# Nanobody variants against an acyl-CoA thioester hydrolase

The target is an acyl-CoA thioester hydrolase from Alphaproteobacteria.

Target sequence, possibly one domain of the protein: MSGLVTFVGVAHPWMCDVMGHMNVRHYAGMFDDASFQLLGHIAGKIPDDGFGWADVRSTTEYKQEVPAGDLLTIRSLVLKVGRSSITFRQMMVGSLDGELRAVNETTTVCFDKLARRSAELEPDMRVRAEKLLADYPAD

Starting nanobody, numbered sequentially rather than by an antibody scheme: QVQLQESGGGLVQAGGSLRLSCVASGRTFSLDYAVWFRQAPGKERKFVAAIAGDVIDYAESVKGRFTISRDNAKNTVHLQMNSLKPEDTAVYYCHSYDDETDDAYWGKGTQVTVSS

The predicted pose of the binder on its target:
């Protein structure tokens, strides 16, 4: 199975609305936590005073409702490695059934905080991101 | 126009060796950064080896058997494949990034077949 496991969790009842389904804010929180794990793996470090990531686009598709008590896994993989950017996909699945609950796709840029602009990905970051690259059709 | 061209594939017996080459053509294209992937029939494309500046890395399945290297004078990246096994049978693709256009490029692939 492609991708890095970047989150494992539970849809606790307090995360759910009156219909018994996990609220979208918790999907967003779980995807955000997963992105920190993915980008930490790629960068080999966490952001500091001179280095960080800046999200420039994020899209979430909700495929199935997540009932209270559901067990969740997010798997993350890289779709594209640019000069200063990484586009990645995060797939939230049921941990027991493997069925897709939601998908997030995000483009982020490596950011030089001191110069306040995007920065070229360092070679080691490129290599680690490439190791997570999904199988693309050539078309 | 930038293009990547792989060569050096072929049929070889288990335990043998092959040397793949990836040549980039284009006015500003440099192979300072290149990645080899492979795809076996009916399977996902898998990472094999990468070189980016001074950074080199390998998939665990090929570590110690394959060596990636770069010839900057010829704008060429090589993959030396030793101690080949039947499971190394795949189409091998060269992948790189054009610094001017921010585009990623793939070669058309070269077939490697390892017979037992």
């Amino acid at each position: 199975m492609s991708g890095l496991v970047t989150f494992v969790g539970v849809a606790h009842p307090w995360m759910c609305d009156v219909m018994g389904h996990m609220n979208v804010r918790h999907y967003a929180g779980m995807f955000d936590d997963a992105s920190f794990q993915l980008l930490g793996h790629i960068a080999g470090k966490i952001p500091d005073d001179g280095f960080g990531w800046a999200d420039v686009r994020s899209t979430t598709e909700y495929k199935q409702e997540v009932p209270a008590g559901d067990l969740l896994t997010i798997r993350s993989l890289v779709l594209k490695v640019g000069r200063s950017s990484i586009t990645f996909r995060q797939m939230m699945v049921g941990s027991l059934d493997g069925e897709l609950r939601a998908v997030n796709e995000t483009t982020t840029v490596c950011f030089d905080k001191l110069a306040r602009r995007s920065a070229e990905l360092e070679p080691d970051m490129r290599v680690r991101a490439e190791k997570l690259l999904a199988d693309y059709p050539a078309d | 126009q930038v293009q990547l061209q792989e060569s050096g594939g072929g049929l070889v017996q288990a335990g043998g060796s092959l040397r793949l080459s990836c040549v980039a053509s284009g006015r500003t294209f440099s192979l300072d950064y290149a990645v080899w992937f492979r795809q076996a029939p009916g399977k996902e494309r898998k990472f094999v080896a990468a070189i980016a500046g001074d950074v080199i890395d390998y998939a665990e399945s090929v570590k110690g058997r394959f060596t990636i290297s770069r010839d900057n004078a010829k704008n060429t990246v090589h993959l030396q494949m030793n101690s080949l096994k039947p499971e190394d049978t795949a189409v091998y693709y060269c992948h790189s990034y054009d610094d001017e256009t921010d585009d990623a490029y793939w070669g058309k692939g070269t077939q490697v077949t390892v017979s037992s």

All structures and binding effects here are inferred by computation, not observed in experiments.

## CDR2 positions 52 and 57

With the starting nanobody as the reference, p.Ala52Asp sharply lowers predicted affinity for the target. Binder Ala52 rests against target Pro123, whereas the variant cannot be placed on the target with confidence. A plausible cause is the cost of putting a negative charge against a nonpolar proline ring, next to the target's own acidic Asp124. The mutation is dropped.

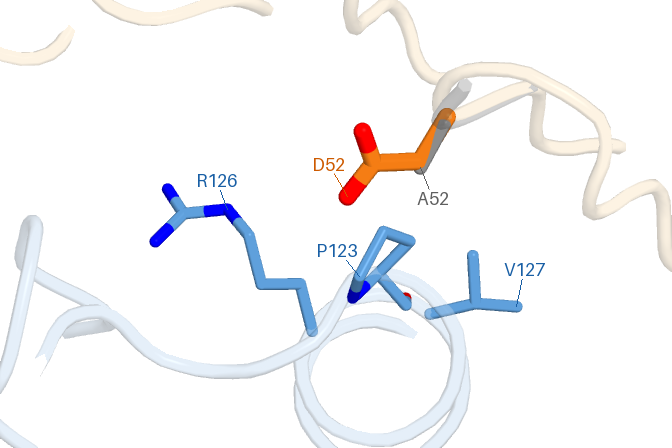
The p.Ala52Asp site with target Pro123, Arg126 and Val127, showing the old side chain in gray, the new one in orange and target residues in blue. Each close-up shows one of several predicted models, with close polar atoms joined by dashes; a bond that most other predictions lack is treated as absent in the text.

With p.Asp57Asn in place, the binder is predicted to hold the target far more loosely. Binder Asp57 lies against target Val127 and Lys131 and forms a salt bridge with the lysine. Asparagine has nearly the same shape but no charge, and the variant has no reliable binding pose, which suggests that the charge pairing matters. The reference is unchanged.

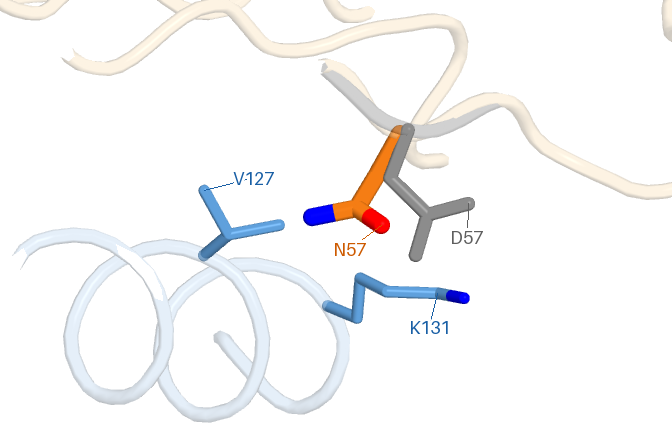
The p.Asp57Asn variant laid onto the reference pose, with target Val127 and Lys131.

## CDR1 position 33

The p.Tyr33Ser variant is likely to bind the target much more avidly than the reference. Binder Tyr33 presses on target Arg126 and Glu130 and hydrogen-bonds to the glutamate. Serine gives up the packing but keeps a hydrogen bond to Glu130. Elsewhere, binder Ala52 now reaches target Arg126, and binder His95 trades its hydrogen bond with target Glu130 for contact with Leu133.

One reading is that the tyrosine ring holds the surfaces apart, while a shorter side chain lets the neighbors settle against the target. This variant becomes the reference.

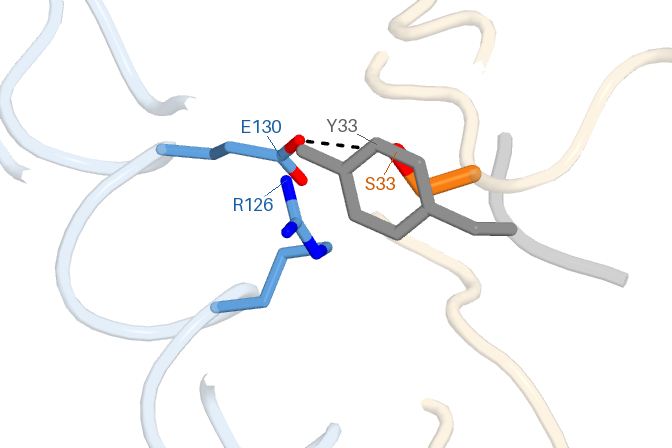
The p.Tyr33Ser site with target Arg126 and Glu130.

## CDR2 and CDR3 around the target helix

Against the Ser33 reference, p.Ala50His, p.Ala52Gly and p.Asp99Asn together greatly reduce predicted affinity. Binder Ala50 touches only target Val127, while histidine also reaches Arg126 and Glu130 and hydrogen-bonds to the latter. Gly52 loses the alanine's contacts with target Pro123 and Arg126. Asp99 sits against target Arg83, near the like charge of Glu120, but Asn99 only grazes the arginine.

Binder Asp57 picks up contact with target Val127, yet Val55 loses it, and Ser33 no longer bonds to target Glu130. The histidine's new contacts may come at its neighbors' expense, although no single mutation can be blamed. None is kept.

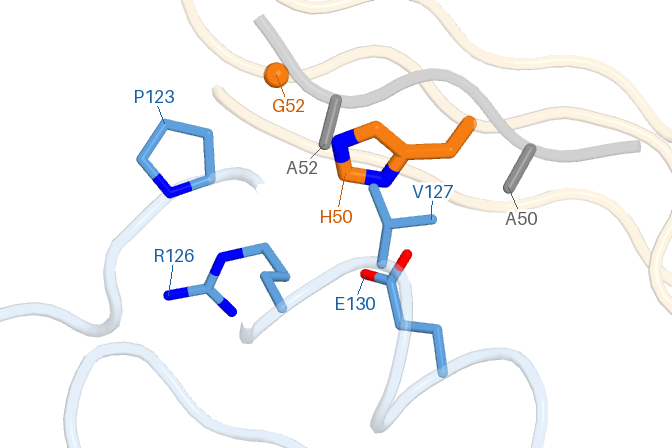
The p.Ala50His and p.Ala52Gly sites with target Pro123, Arg126, Val127 and Glu130.

Once p.Val55Asn is introduced, the modelled binder holds the target more loosely. Binder Val55 covers target Pro123, Asp124 and Val127. Asparagine retains the proline and aspartate contacts but loses the valine. A polar amide is probably a poorer partner for this exposed hydrophobic patch than a branched hydrocarbon, and Val55 stays.

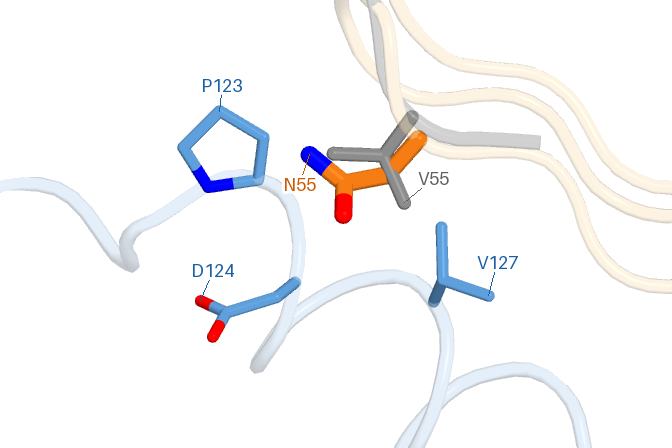
The p.Val55Asn site with target Pro123, Asp124 and Val127.

The variant combining p.Ser33Ala, p.Tyr97Arg and p.Asp99Tyr is likely to bind far less avidly than the reference. It yields no trustworthy pose, so only the old contacts offer clues. Alanine cannot make the Ser33 hydrogen bond to target Glu130. Binder Tyr97 lies against target Gly82, Arg83 and Arg126 and bonds to the Arg83 backbone, so arginine here would bring positive charge between two target arginines. Tyrosine at 99 also removes a negative charge beside target Arg83. Any of these could contribute, and all are discarded.

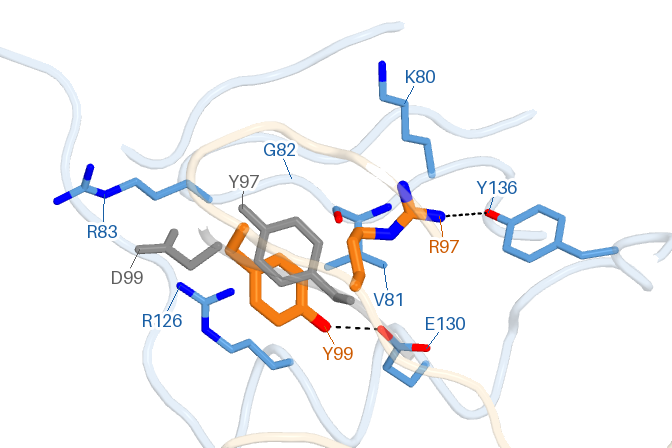
The p.Tyr97Arg and p.Asp99Tyr sites with nearby target residues, including Gly82, Arg83, Arg126 and Glu130.

Relative to the reference, p.Ala50Arg alone causes a large drop in computed affinity. The methyl group of binder Ala50 fits against target Val127, and with arginine there the complex has no dependable arrangement. A long, charged side chain probably cannot be accommodated in this small nonpolar space. A size limit would also fit the earlier result with histidine, though that variant carries other mutations. Ala50 is retained.

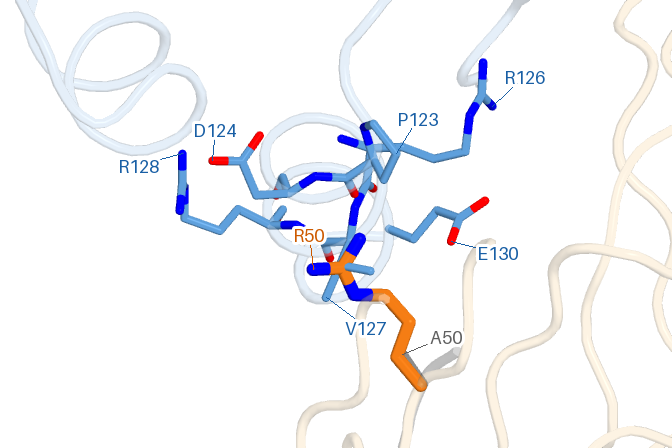
The p.Ala50Arg variant laid onto the reference pose, with target residues including Arg126, Val127 and Glu130.

## CDR3 position 97

With p.Tyr97Phe in place, the binder is expected to bind the target about as before. Phenylalanine keeps the tyrosine's packing against target Gly82, Arg83 and Arg126, but lacks its hydrogen bond to the Arg83 backbone. The ring therefore seems to supply most of what this position contributes, with the hydroxyl adding little. As there is no predicted gain, the reference keeps Tyr97.

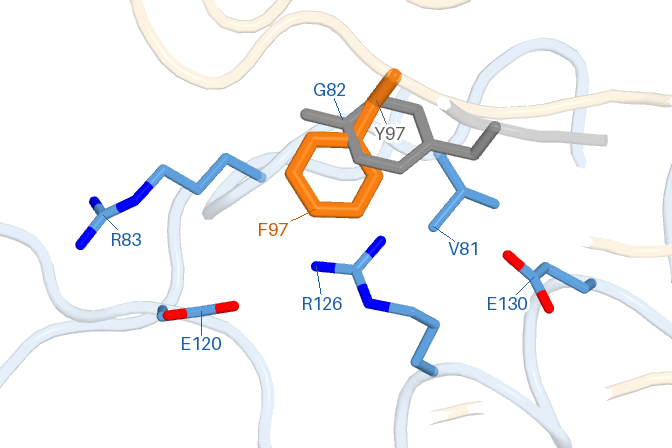
The p.Tyr97Phe site with target residues including Gly82, Arg83 and Arg126.

## CDR2 position 57 opposite target Lys131

The p.Asp57Asn variant, now built on the Ser33 background, is likely to bind much less avidly than the reference. Here the contribution of binder Asp57 is its salt bridge with target Lys131, and the neutral amide again leaves the binder without a credible pose. Seeing this in both backgrounds strengthens the case for a negative charge. The mutation is set aside.

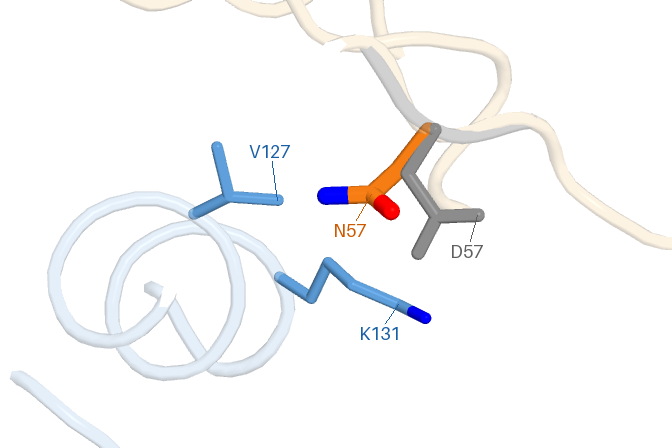
The p.Asp57Asn variant laid onto the Ser33 reference pose, with target Val127 and Lys131.

Taking the same reference as the baseline, p.Asp57Gly lowers predicted affinity. The salt bridge to target Lys131 disappears and glycine only brushes target Val127, while binder Glu44 gains contact with target Asp135. Loss of the charge pair fits both substitutions at 57, but the contacts do not explain why glycine costs less than asparagine. Asp57 remains.

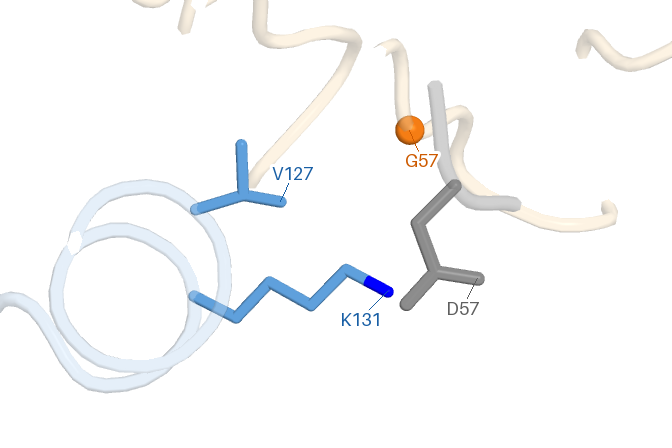
The p.Asp57Gly site with target Val127 and Lys131.

## Position 52 and the surrounding loops

Once p.Ser33Tyr, p.Gly53Lys and p.Asp99Lys are combined, the binder is predicted to bind more loosely. Tyr33 recovers its packing on target Arg126 and Glu130 and still bonds to the glutamate. Lys53 reaches target Pro123, where glycine makes no lasting contact. Lys99 only skims target Arg83 and Glu120, giving up the aspartate's closer fit to the arginine.

Binder Glu44 gains target Asp135, but Ala52 loses target Arg126, Val55 loses Val127, and Tyr97 loses Gly82. These losses fit the idea that a ring at 33 displaces its neighbors, though the lysines may share responsibility. The reference stands.

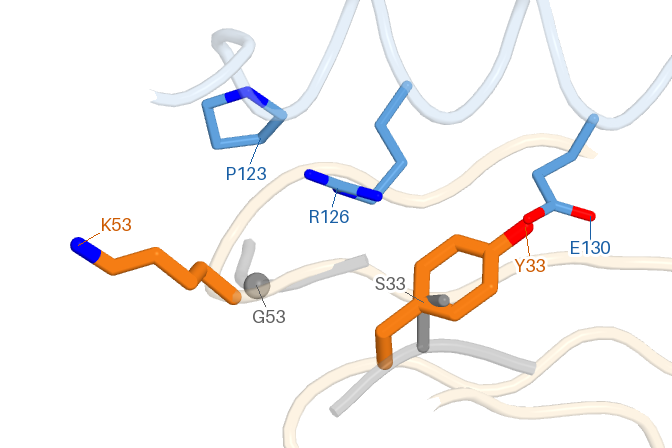
The p.Ser33Tyr and p.Gly53Lys sites with target Pro123, Arg126 and Glu130.

The variant carrying p.Ala52Leu, p.Asp99Ser and p.Asp102Gly is likely to bind far less avidly than the reference. Its placement on the target is uncertain. Leucine may be too bulky where binder Ala52 meets target Pro123 and Arg126. The other mutations strip negative charge from around target Arg83, which binder Asp99 touches and whose backbone Asp102 hydrogen-bonds. These effects cannot be separated, and the set is dropped.

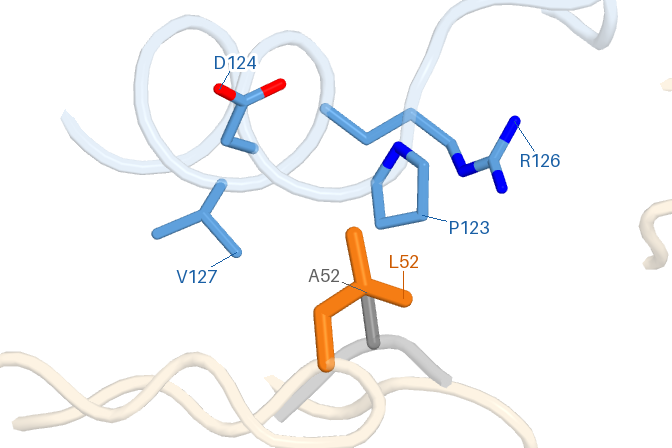
The p.Ala52Leu site with target Pro123, Asp124, Arg126 and Val127.

With the Ser33 reference as the baseline, p.Ala52Asn raises predicted affinity. Binder Asn52 stays against target Pro123 but loses the alanine's contact with Arg126. Binder His95 gains contact with target Glu130 and Asp99 gains a backbone hydrogen bond to target Arg83, while Ser33 loses its bond to Glu130.

The local contacts do not explain the gain, which may come from a small shift of the whole binder. The contrast with the similarly shaped aspartate suggests that this site accepts polarity better than negative charge, although aspartate was tested alongside Tyr33. The Ser33/Asn52 design becomes the reference.

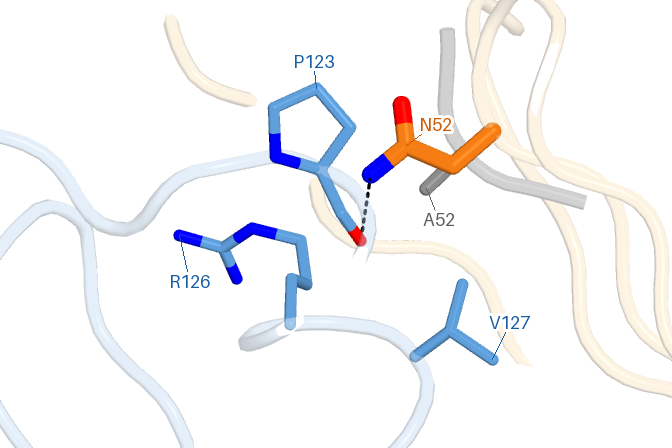
The p.Ala52Asn site with target Pro123, Arg126 and Val127.

With p.Asn52Gln, p.Tyr97Ile and p.Asp99Asn in place, the binder is expected to bind much more loosely, and no convincing pose emerges. Glutamine lengthens the side chain facing target Pro123. Isoleucine removes the flat ring that lies against target Gly82, Arg83 and Arg126. Asn99 cannot form the salt bridge that Asp99 makes with target Arg83 in this reference. Each is a plausible cost, none is isolated, and none is carried forward.

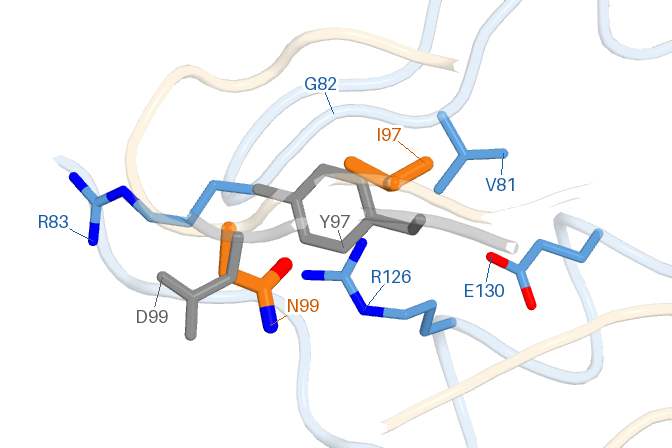
The p.Tyr97Ile and p.Asp99Asn sites with target residues including Gly82, Arg83 and Arg126.

## CDR1 with positions in CDR2 and CDR3

The variant with p.Leu31Ile, p.Ser33Tyr and p.Asn52Ala is likely to bind far less avidly than the reference. Binder position 31 makes no steady target contact with either side chain. Tyr33 again packs against target Arg126 and Glu130 and bonds to the glutamate, while Ala52 touches target Pro123 as asparagine does.

Binder Asp57 gains target Val127 and Asp102 gains Gly82, but His95 loses target Glu130 and Leu133, and Glu44 loses Ser2. The variant is the starting sequence apart from Ile31, so undoing both earlier gains is the simplest explanation. It is not kept.

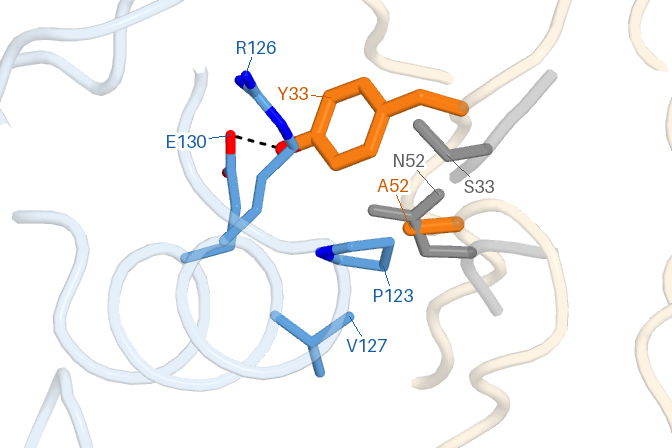
The p.Asn52Ala and p.Ser33Tyr sites with target Pro123, Arg126, Val127 and Glu130.

Compared with the Ser33/Asn52 reference, p.Thr28Ser, p.Ala34Val and p.Thr101Val together raise computed affinity. Binder positions 28 and 34 have no persistent target contact before or after, and Val101 only grazes target Arg83, which threonine does not steadily touch. Elsewhere, binder Ser33 now rests on target Arg126 and regains its hydrogen bond to Glu130, and binder Glu44 meets target Met1. The effect is probably indirect, perhaps through loop positioning, and cannot be credited to one mutation. All three are carried forward.

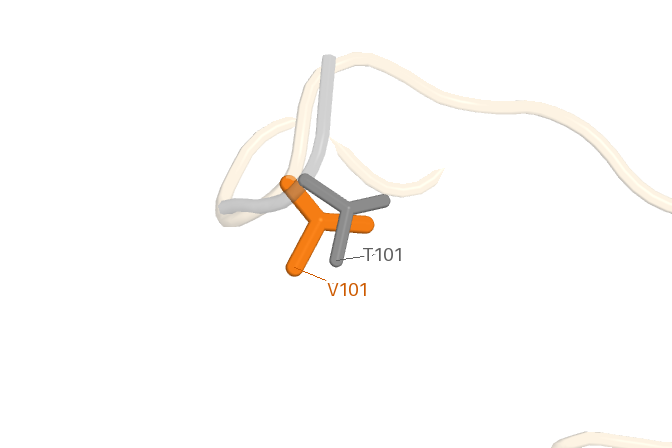
The p.Thr101Val site, with no target residue close enough to be drawn.

## The complex and what the target favors

The best design carries p.Thr28Ser, p.Tyr33Ser, p.Ala34Val, p.Ala52Asn and p.Thr101Val. It has a confidently modelled interface and is predicted to bind far better than the starting nanobody.

Final sequence: QVQLQESGGGLVQAGGSLRLSCVASGRSFSLDSVVWFRQAPGKERKFVAAINGDVIDYAESVKGRFTISRDNAKNTVHLQMNSLKPEDTAVYYCHSYDDEVDDAYWGKGTQVTVSS

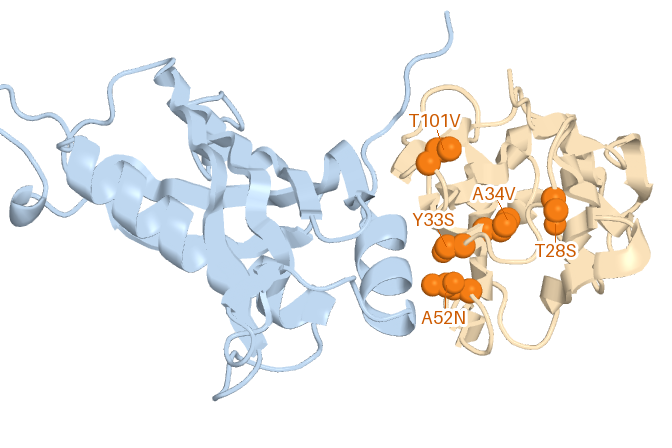
The whole final complex, with the target in pale blue, the binder in pale orange and side chains that differ from the start as orange spheres.

Along the target helix from Pro123 to Lys131, the predictions favor compact binder side chains. Serine at 33 bonds to target Glu130 without the bulk of tyrosine. Ala50 and Val55 give target Val127 nonpolar partners. Neutral Asn52 lies against target Pro123 and Val127 and, in the final model, hydrogen-bonds to the proline's backbone. Position 57 calls for an aspartate to pair with target Lys131.

Around target Arg83, the predictions favor an aromatic ring at binder position 97, either tyrosine or phenylalanine. Aspartates at 99 and 102 also appear suitable, though they are only ever changed alongside other residues. Binder Phe37, His95 and Trp106 cover target Leu133, while Val35, Glu44, Arg45 and Phe47 add further contacts, all untested by mutation.

The predictions argue against tyrosine at 33, arginine at 50, aspartate at 52, asparagine at 55 and loss of the charge at 57. They favor a close fit across the whole surface over extra contacts made by one large side chain.